Antibody Fv substitutions against Carnobacterium glutathione reductase

Target, glutathione reductase from Carnobacterium (possibly a single domain): MDFTQVKGYSELDSGQISWLTNVYAQHMDTLDDPPKYTKENIDEVLWNNELQTMDVHFNNGEIVHYSSNGDWHYE

Starting antibody Fv: VH: QVQLVQSGAEVKKPGASVKVSCKAFGYTFTYRLIHWVRQAPGQGLEWVGWIMFLLNLPNYAQKFQGRVTMTRDTSISTAYMELSRLRSDDTAVYYCARLNYENGDGNIWGQGTMVTVSS VL: DIQMTQSPSSVSASVGDRVTIACRASESLSGKLNWYQQRPGKAPQLLIYAVSNLASGVPSRFSGSGSGTDFTLTINSLQPEDFATYYCQQLVFLPNTFGGGTKLEIK

A model of the two together, with the target as the first chain:
Amino acid sequence: MDFTQVKGYSELDSGQISWLTNVYAQHMDTLDDPPKYTKENIDEVLWNNELQTMDVHFNNGEIVHYSSNGDWHYE
Amino acid sequence: QVQLVQSGAEVKKPGASVKVSCKAFGYTFTYRLIHWVRQAPGQGLEWVGWIMFLLNLPNYAQKFQGRVTMTRDTSISTAYMELSRLRSDDTAVYYCARLNYENGDGNIWGQGTMVTVSS
Amino acid sequence: DIQMTQSPSSVSASVGDRVTIACRASESLSGKLNWYQQRPGKAPQLLIYAVSNLASGVPSRFSGSGSGTDFTLTINSLQPEDFATYYCQQLVFLPNTFGGGTKLEIK
Repeated sequence: MDFTQVKGYSELDSGQISWLTNVYAQHMDTLDDPPKYTKENIDEVLWNNELQTMDVHFNNGEIVHYSSNGDWHYE
Repeated sequence: QVQLVQSGAEVKKPGASVKVSCKAFGYTFTYRLIHWVRQAPGQGLEWVGWIMFLLNLPNYAQKFQGRVTMTRDTSISTAYMELSRLRSDDTAVYYCARLNYENGDGNIWGQGTMVTVSS
Repeated sequence: DIQMTQSPSSVSASVGDRVTIACRASESLSGKLNWYQQRPGKAPQLLIYAVSNLASGVPSRFSGSGSGTDFTLTINSLQPEDFATYYCQQLVFLPNTFGGGTKLEIK
């Protein structure tokens, strides 16, 4: 499944989708246990105007802030 | 040790397609991002795209959009790149690579697959 | 697309020399920039990841630095095995563009 079935995805423009896809892919590449963070485990994606991040809410309660500069951080 | 082993050299005519395979050997490869990079004779490296192996989610450089398809088969730990409507300037060595920069097994390149397009 | 401009395109140097290779990005990068060495007929190999970190097994005579749009690879005390082509790559934006390469020739 791609991101198109994730809640909040339809609110993103093509630029936001592009850099979210890149940063998410690189983040997944660093993880010890990637299956916990697959698309099936995403509750919602939201634009965070205050932080200028794409926020990904995972069903395990974690929120990851993805920045357009290629960084991520956990809340 | 993780290795990427690619399929053998190909000679193709203009207008044909080529499908290059990249088999991963070693621990935990099934969760990783695979890049495809090409290099024309005497030229520099050119990024073609990547596929998120776990998610079967590709991304392509705009230059190749509509002509390239990247896929994978998790049961045999193999990634594929197919390039269609070949032309002479597609002649290059095609590499699959793991371009890890922070954690894990390091940067790993396949041996390369020469694709020659000639009439 | 982000353009990655390397300079010089080629350089000749002697064993023992200090060589500096530049990579300039058309937009500011967060520091996800790699350097690769490619010997003739071989696949590229990682030298430096994330601007300044040496990959495993890379000699300490190699170093990377930079920020924003300007990055450098430096080889202190050039050795005969260092003649190769060197590439930078940014991984901040799609597509993950490479620089044009710098060919290092030993005099």

The site centres on the target's helical stretch from T21 to T30, flanked by P34, P35 and the T38–E40 loop on one side and N69–W72 on the other. At the start, H:M52 lies against Y24, A25 and M28, while H:R32, H:L33 and H:R98 converge on D29. The light chain reaches N22, Q26, N69 and G70.

H: and L: mark the binder's heavy and light chains, and target residues have no prefix. Numbering is sequential along each chain. All structures and outcomes come from computational prediction, with nothing measured in the lab. Each design is compared with its parent, the best design up to that point.

With H:Y101→R in CDR-H3, the predicted effect is positive. The tyrosine only grazes Q26 and W72. Arginine hydrogen-bonds to Q26 and the G70 backbone, forms a salt bridge with D71 and rests against W72, so a long, positively charged side chain appears to suit this acidic edge. Nearby, L:K32 gives up its bond to G70 and L:F93 meets N69. This design becomes the parent.

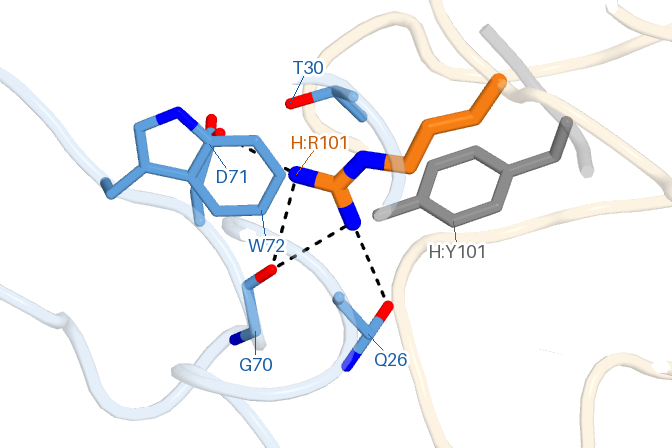
H:Y101→R with Q26, G70, D71 and W72, showing the old side chain in gray, the new one in orange and target residues in blue. Only one of the repeated predictions is pictured each time, with dashes for its possible hydrogen bonds; only those that persist from model to model count as bonds in the text.

H:L54→Y in CDR-H2 makes the modelled interaction much stronger. In the parent, leucine only brushes M28. Tyrosine lies against Y24, M28, T38 and K39 and hydrogen-bonds to E40 and the K39 backbone, while neighbouring H:L55 picks up F3. The ring probably fills space that leucine leaves open and brings its hydroxyl within reach of polar partners. The substitution is carried forward.

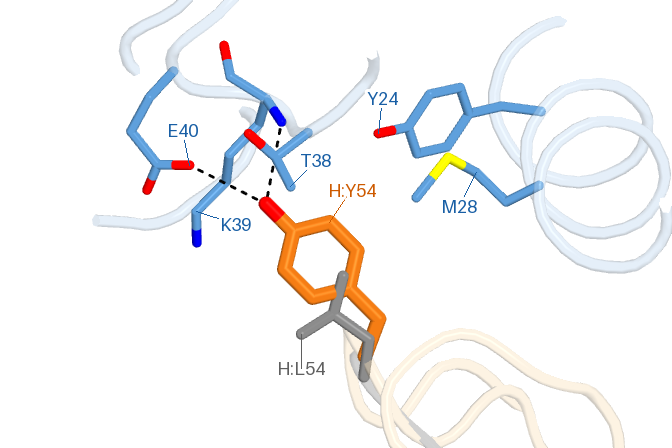
H:L54→Y among Y24, M28, T38, K39 and E40.

The design with H:R101→K ranks about the same, so the parent keeps arginine. Lysine loses the contacts with Q26, G70, D71 and W72 and merely skims T30, but L:K32 now forms a salt bridge with D71. That replacement pairing may offset the loss.

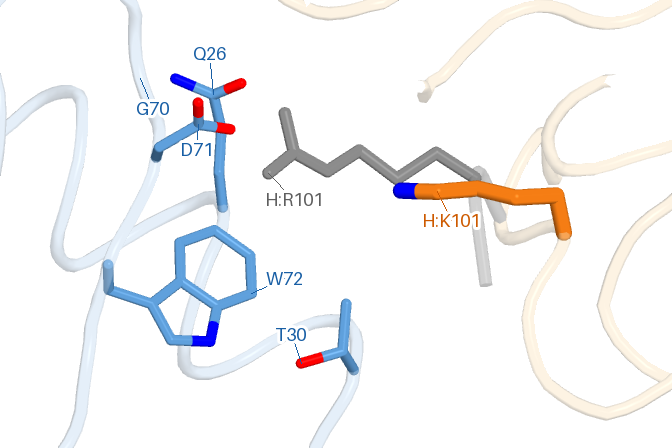
H:R101→K beside Q26, T30, G70, D71 and W72.

H:R101→S ranks worse and is dropped. Serine is short and uncharged, and holds no steady contact with the target. H:E102 takes over W72 and L:K32 bonds to G70, but nothing replaces the salt bridge, and CDR-H2 loses contacts with F3, N22 and Y24. Together, the variants here suggest that D71 favors a positive partner from either chain.

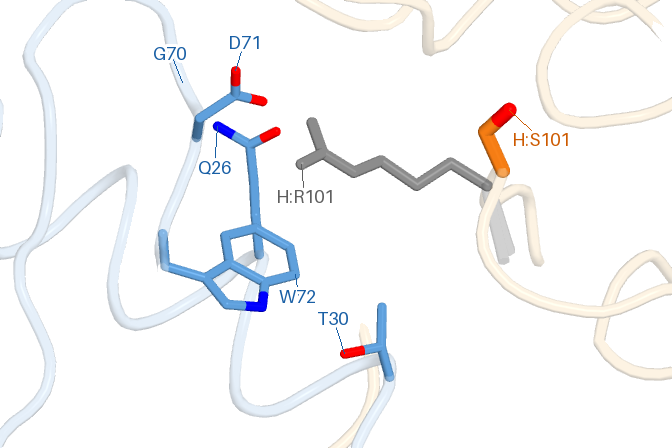
H:R101→S beside Q26, G70, D71 and W72.

For H:R32→V in CDR-H1, the predicted effect is negative. Arginine lies along D29 and hydrogen-bonds to the backbone of M28, D29 and L31, whereas valine hardly reaches D29. Backbone carbonyls near a helix end are good partners for arginine, and valine's side chain has no donor to offer them. The parent stands.

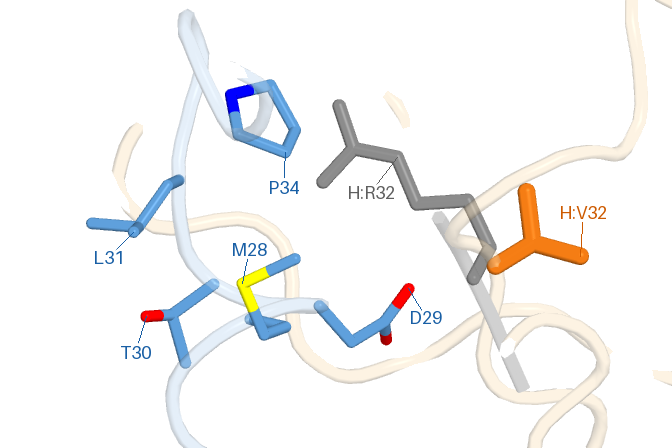
H:R32→V next to M28, D29 and L31.

The modelled interaction gets much weaker with H:R32→Y, which is also set aside. Tyrosine makes only glancing contact with D29, L31 and D32, and the backbone bonds disappear. H:Y31 also loses M28 and T38, and H:L33 loses Q26. Since neither valine nor tyrosine can stand in, the position seems to depend on arginine's reach and hydrogen-bond donors.

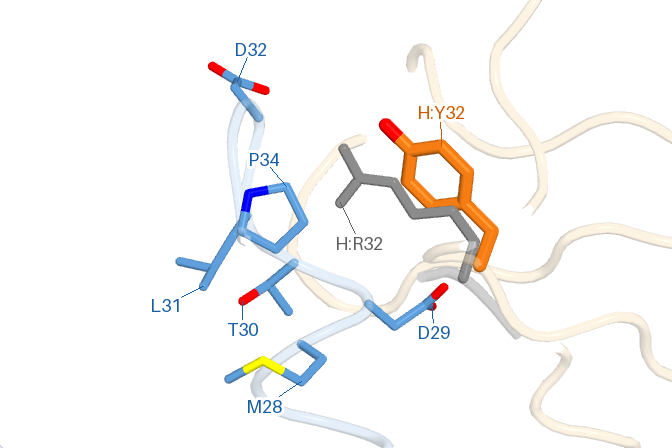
H:R32→Y next to M28, D29, L31 and D32.

L:F93→L in CDR-L3 has a neutral predicted effect and is not kept. Both side chains rest on N69, which suggests that this contact does not need an aromatic ring.

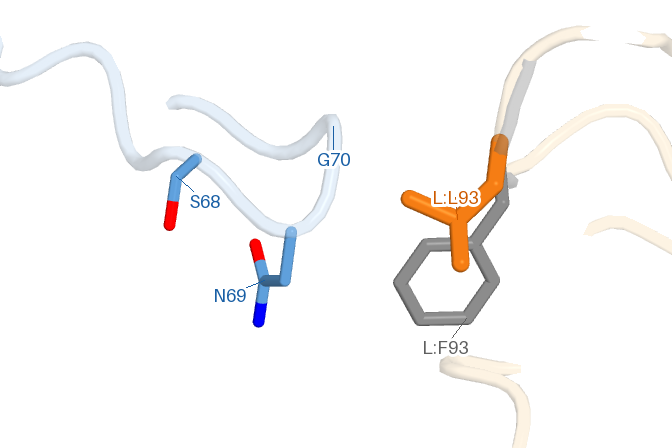
L:F93→L with S68, N69 and G70.

With H:Y54→F, the design ranks far worse. Removing just the hydroxyl costs the hydrogen bonds to K39 and E40, and the ring leaves its former neighbours for P34 and P35 in an altered pose. H:L55 also comes away from F3 and Y24. The hydroxyl probably anchors the ring, which fits the lower rank of leucine here too. Tyrosine stays.

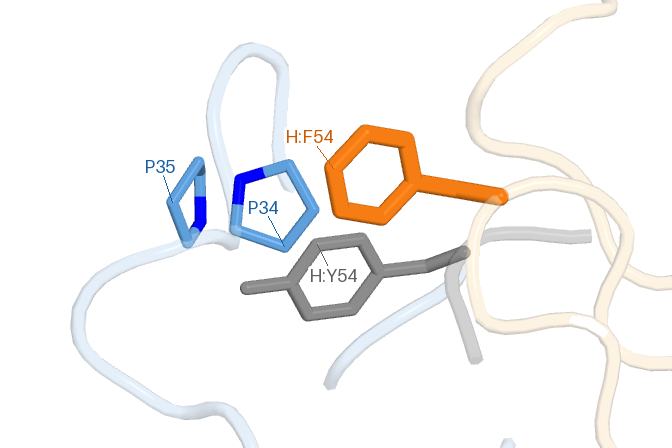
H:Y54→F near P34 and P35, with the old binder overlaid on the new pose.

The predicted effect of H:N100→M in CDR-H3 is strongly negative, and the parent is unchanged. Asparagine only brushes D29 and T30, and methionine only D29, so the direct contacts do not explain the drop. Elsewhere, H:W50 trades Q26 for A25, H:L55 loses F3 and H:N59 loses its bond to N22. The longer side chain may disturb how the Fv sits.

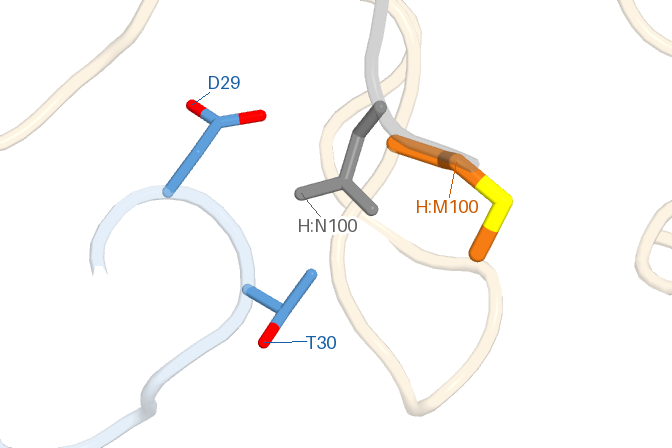
H:N100→M with D29 and T30.

H:L55→M in CDR-H2 leaves the modelled interaction much weaker. Leucine contacts F3, Y24 and K39, while methionine keeps Y24 but exchanges the others for T38. H:Y54 loses Y24 and H:L57 loses T21 as well. Leucine's branched shape may seat this loop better than a flexible, unbranched chain does, and it is retained.

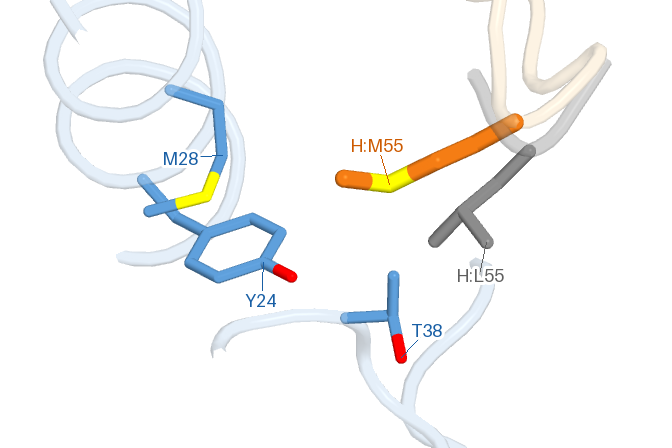
H:L55→M near Y24, M28 and T38, with the old binder overlaid on the new pose.

H:M52→F, in the same loop, ranks better. Both residues sit against Y24, A25 and M28, so no new partner accounts for the gain. A broad, rigid ring plausibly covers this hydrophobic face of the helix more closely. This design becomes the parent.

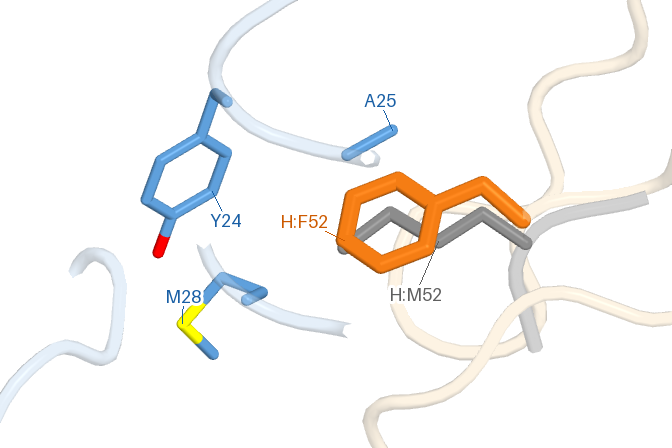
H:M52→F against Y24, A25 and M28.

With H:F52→I, the predicted effect is strongly negative. Isoleucine holds A25 but loses Y24 and M28. Farther off, the H:N59 bond to N22 and the H:R101 salt bridge disappear, although H:W50 gains N22 and L:S30 bonds to N69. Hydrophobicity alone seems insufficient, since methionine and phenylalanine span the patch and the shorter, β-branched isoleucine does not. Phenylalanine stays.

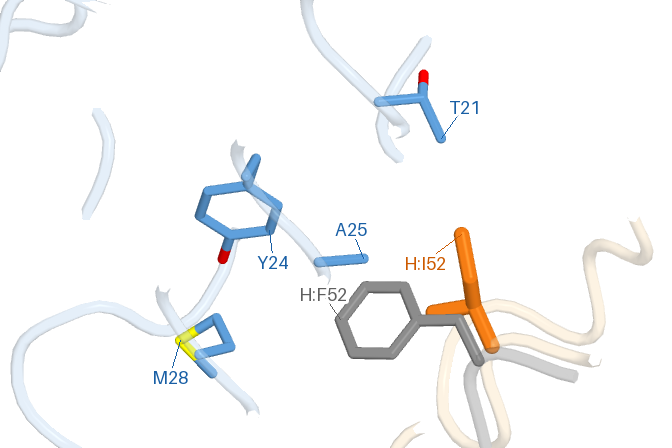
H:F52→I with T21, Y24, A25 and M28.

H:N100→T leaves the modelled interaction essentially unchanged and is not adopted. Threonine has no stable target contact, so asparagine's light touch on D29 and T30 looks dispensable. Set beside the methionine result, this suggests that being small or polar matters more here than reaching the target.

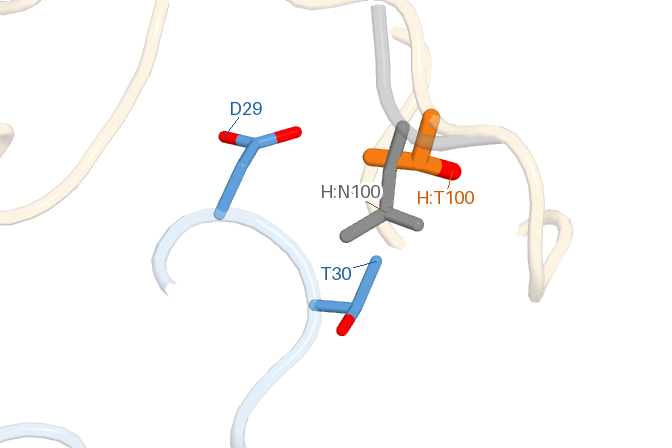
H:N100→T with D29 and T30.

The design with L:V92→F in CDR-L3 ranks about level with the parent. Valine skims Q26, N69 and G70, while phenylalanine makes fuller contact with N69 and D71. However, L:S30 loses its hydrogen bond to D71, and the changes may cancel. Valine is kept.

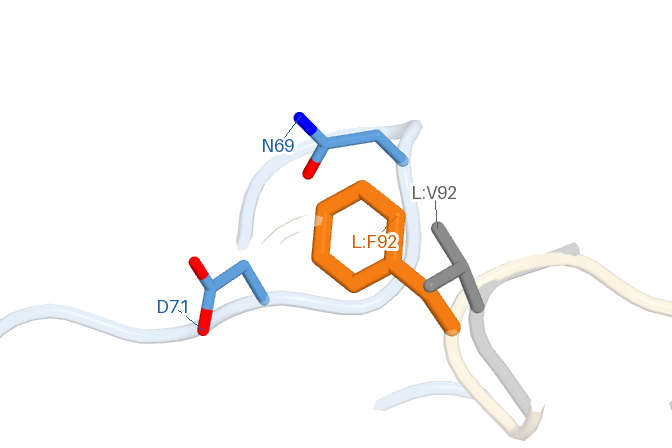
L:V92→F beside N69 and D71.

For L:S30→K in CDR-L1, the predicted effect is neutral, and serine remains. Its hydrogen bond to D71 gives way to faint lysine contacts with N69 and D71, with no salt bridge. The serine bond apparently contributes little, and placing a charge near D71 does not ensure that they pair.

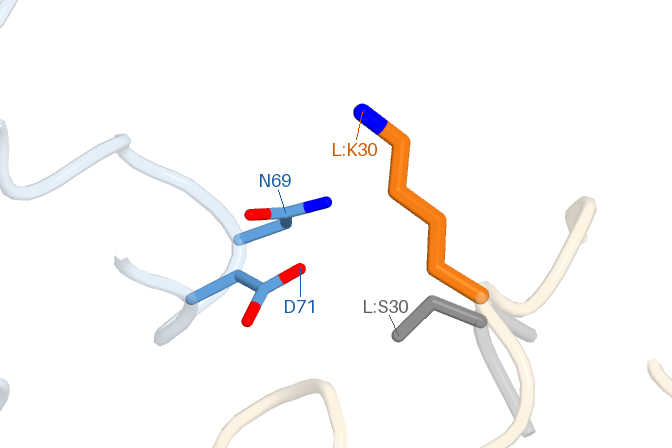
L:S30→K beside N69 and D71.

L:V92→Y makes no clear difference to the ranking and is not carried forward. In place of valine's slight contacts, tyrosine lies on N69 and D71 and hydrogen-bonds to N69, while the L:S30 bond to D71 is again lost. Extra contact at this edge seems to bring little net benefit with either ring.

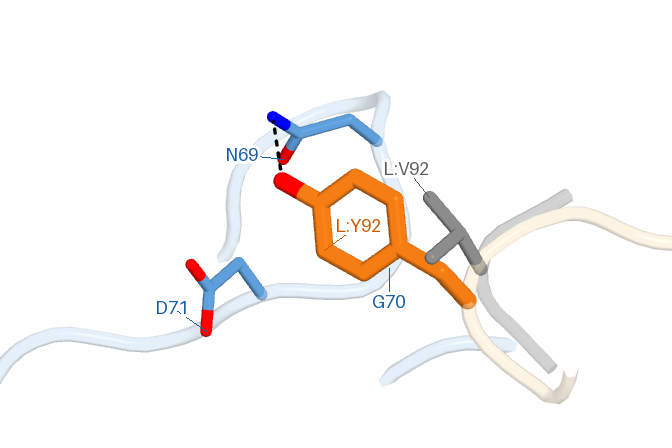
L:V92→Y beside N69, G70 and D71.

The best design overall combines H:Y101→R, H:L54→Y and H:M52→F. It ranks far better than the start, and its interface is predicted with confidence.

Final Fv: VH: QVQLVQSGAEVKKPGASVKVSCKAFGYTFTYRLIHWVRQAPGQGLEWVGWIFFYLNLPNYAQKFQGRVTMTRDTSISTAYMELSRLRSDDTAVYYCARLNRENGDGNIWGQGTMVTVSS VL: DIQMTQSPSSVSASVGDRVTIACRASESLSGKLNWYQQRPGKAPQLLIYAVSNLASGVPSRFSGSGSGTDFTLTINSLQPEDFATYYCQQLVFLPNTFGGGTKLEIK

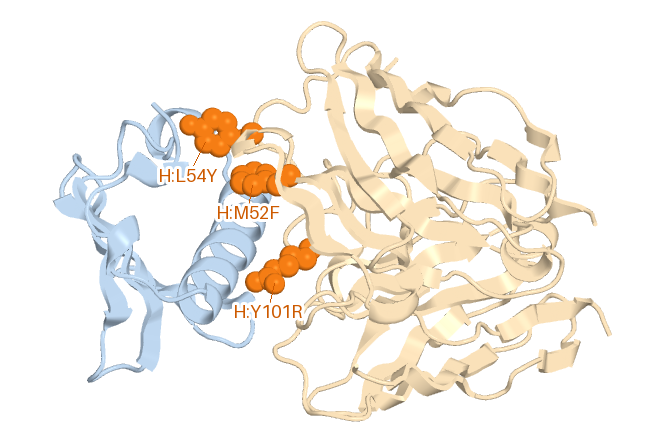
The whole final complex, with the target in pale blue, the binder in pale orange and the substituted side chains H:F52, H:Y54 and H:R101 as orange spheres.

The predictions favor an interface carried mainly by the heavy chain. In CDR-H2, they prefer a broad hydrophobic ring at H:52 over Y24, A25 and M28, a tyrosine at H:54 that bonds to K39 and E40, and leucine at H:55 against F3 and Y24. Around D29, they favor arginine at H:32 for its bonds to the target backbone. H:L33 and H:R98 also engage D29, though neither is varied here. At H:101, a long, positively charged side chain is preferred, with arginine reaching D71 directly and lysine ranking similarly.

The substitutions predicted to hurt are removing the H:54 hydroxyl, putting isoleucine at H:52, valine or tyrosine at H:32, serine at H:101, or methionine at H:55 or H:100, where the latter position does better with a small polar residue. L:30, L:92 and L:93 tolerate the changes tried without gaining from them, so the predictions put the priority on preserving the heavy chain's close fit and polar anchors.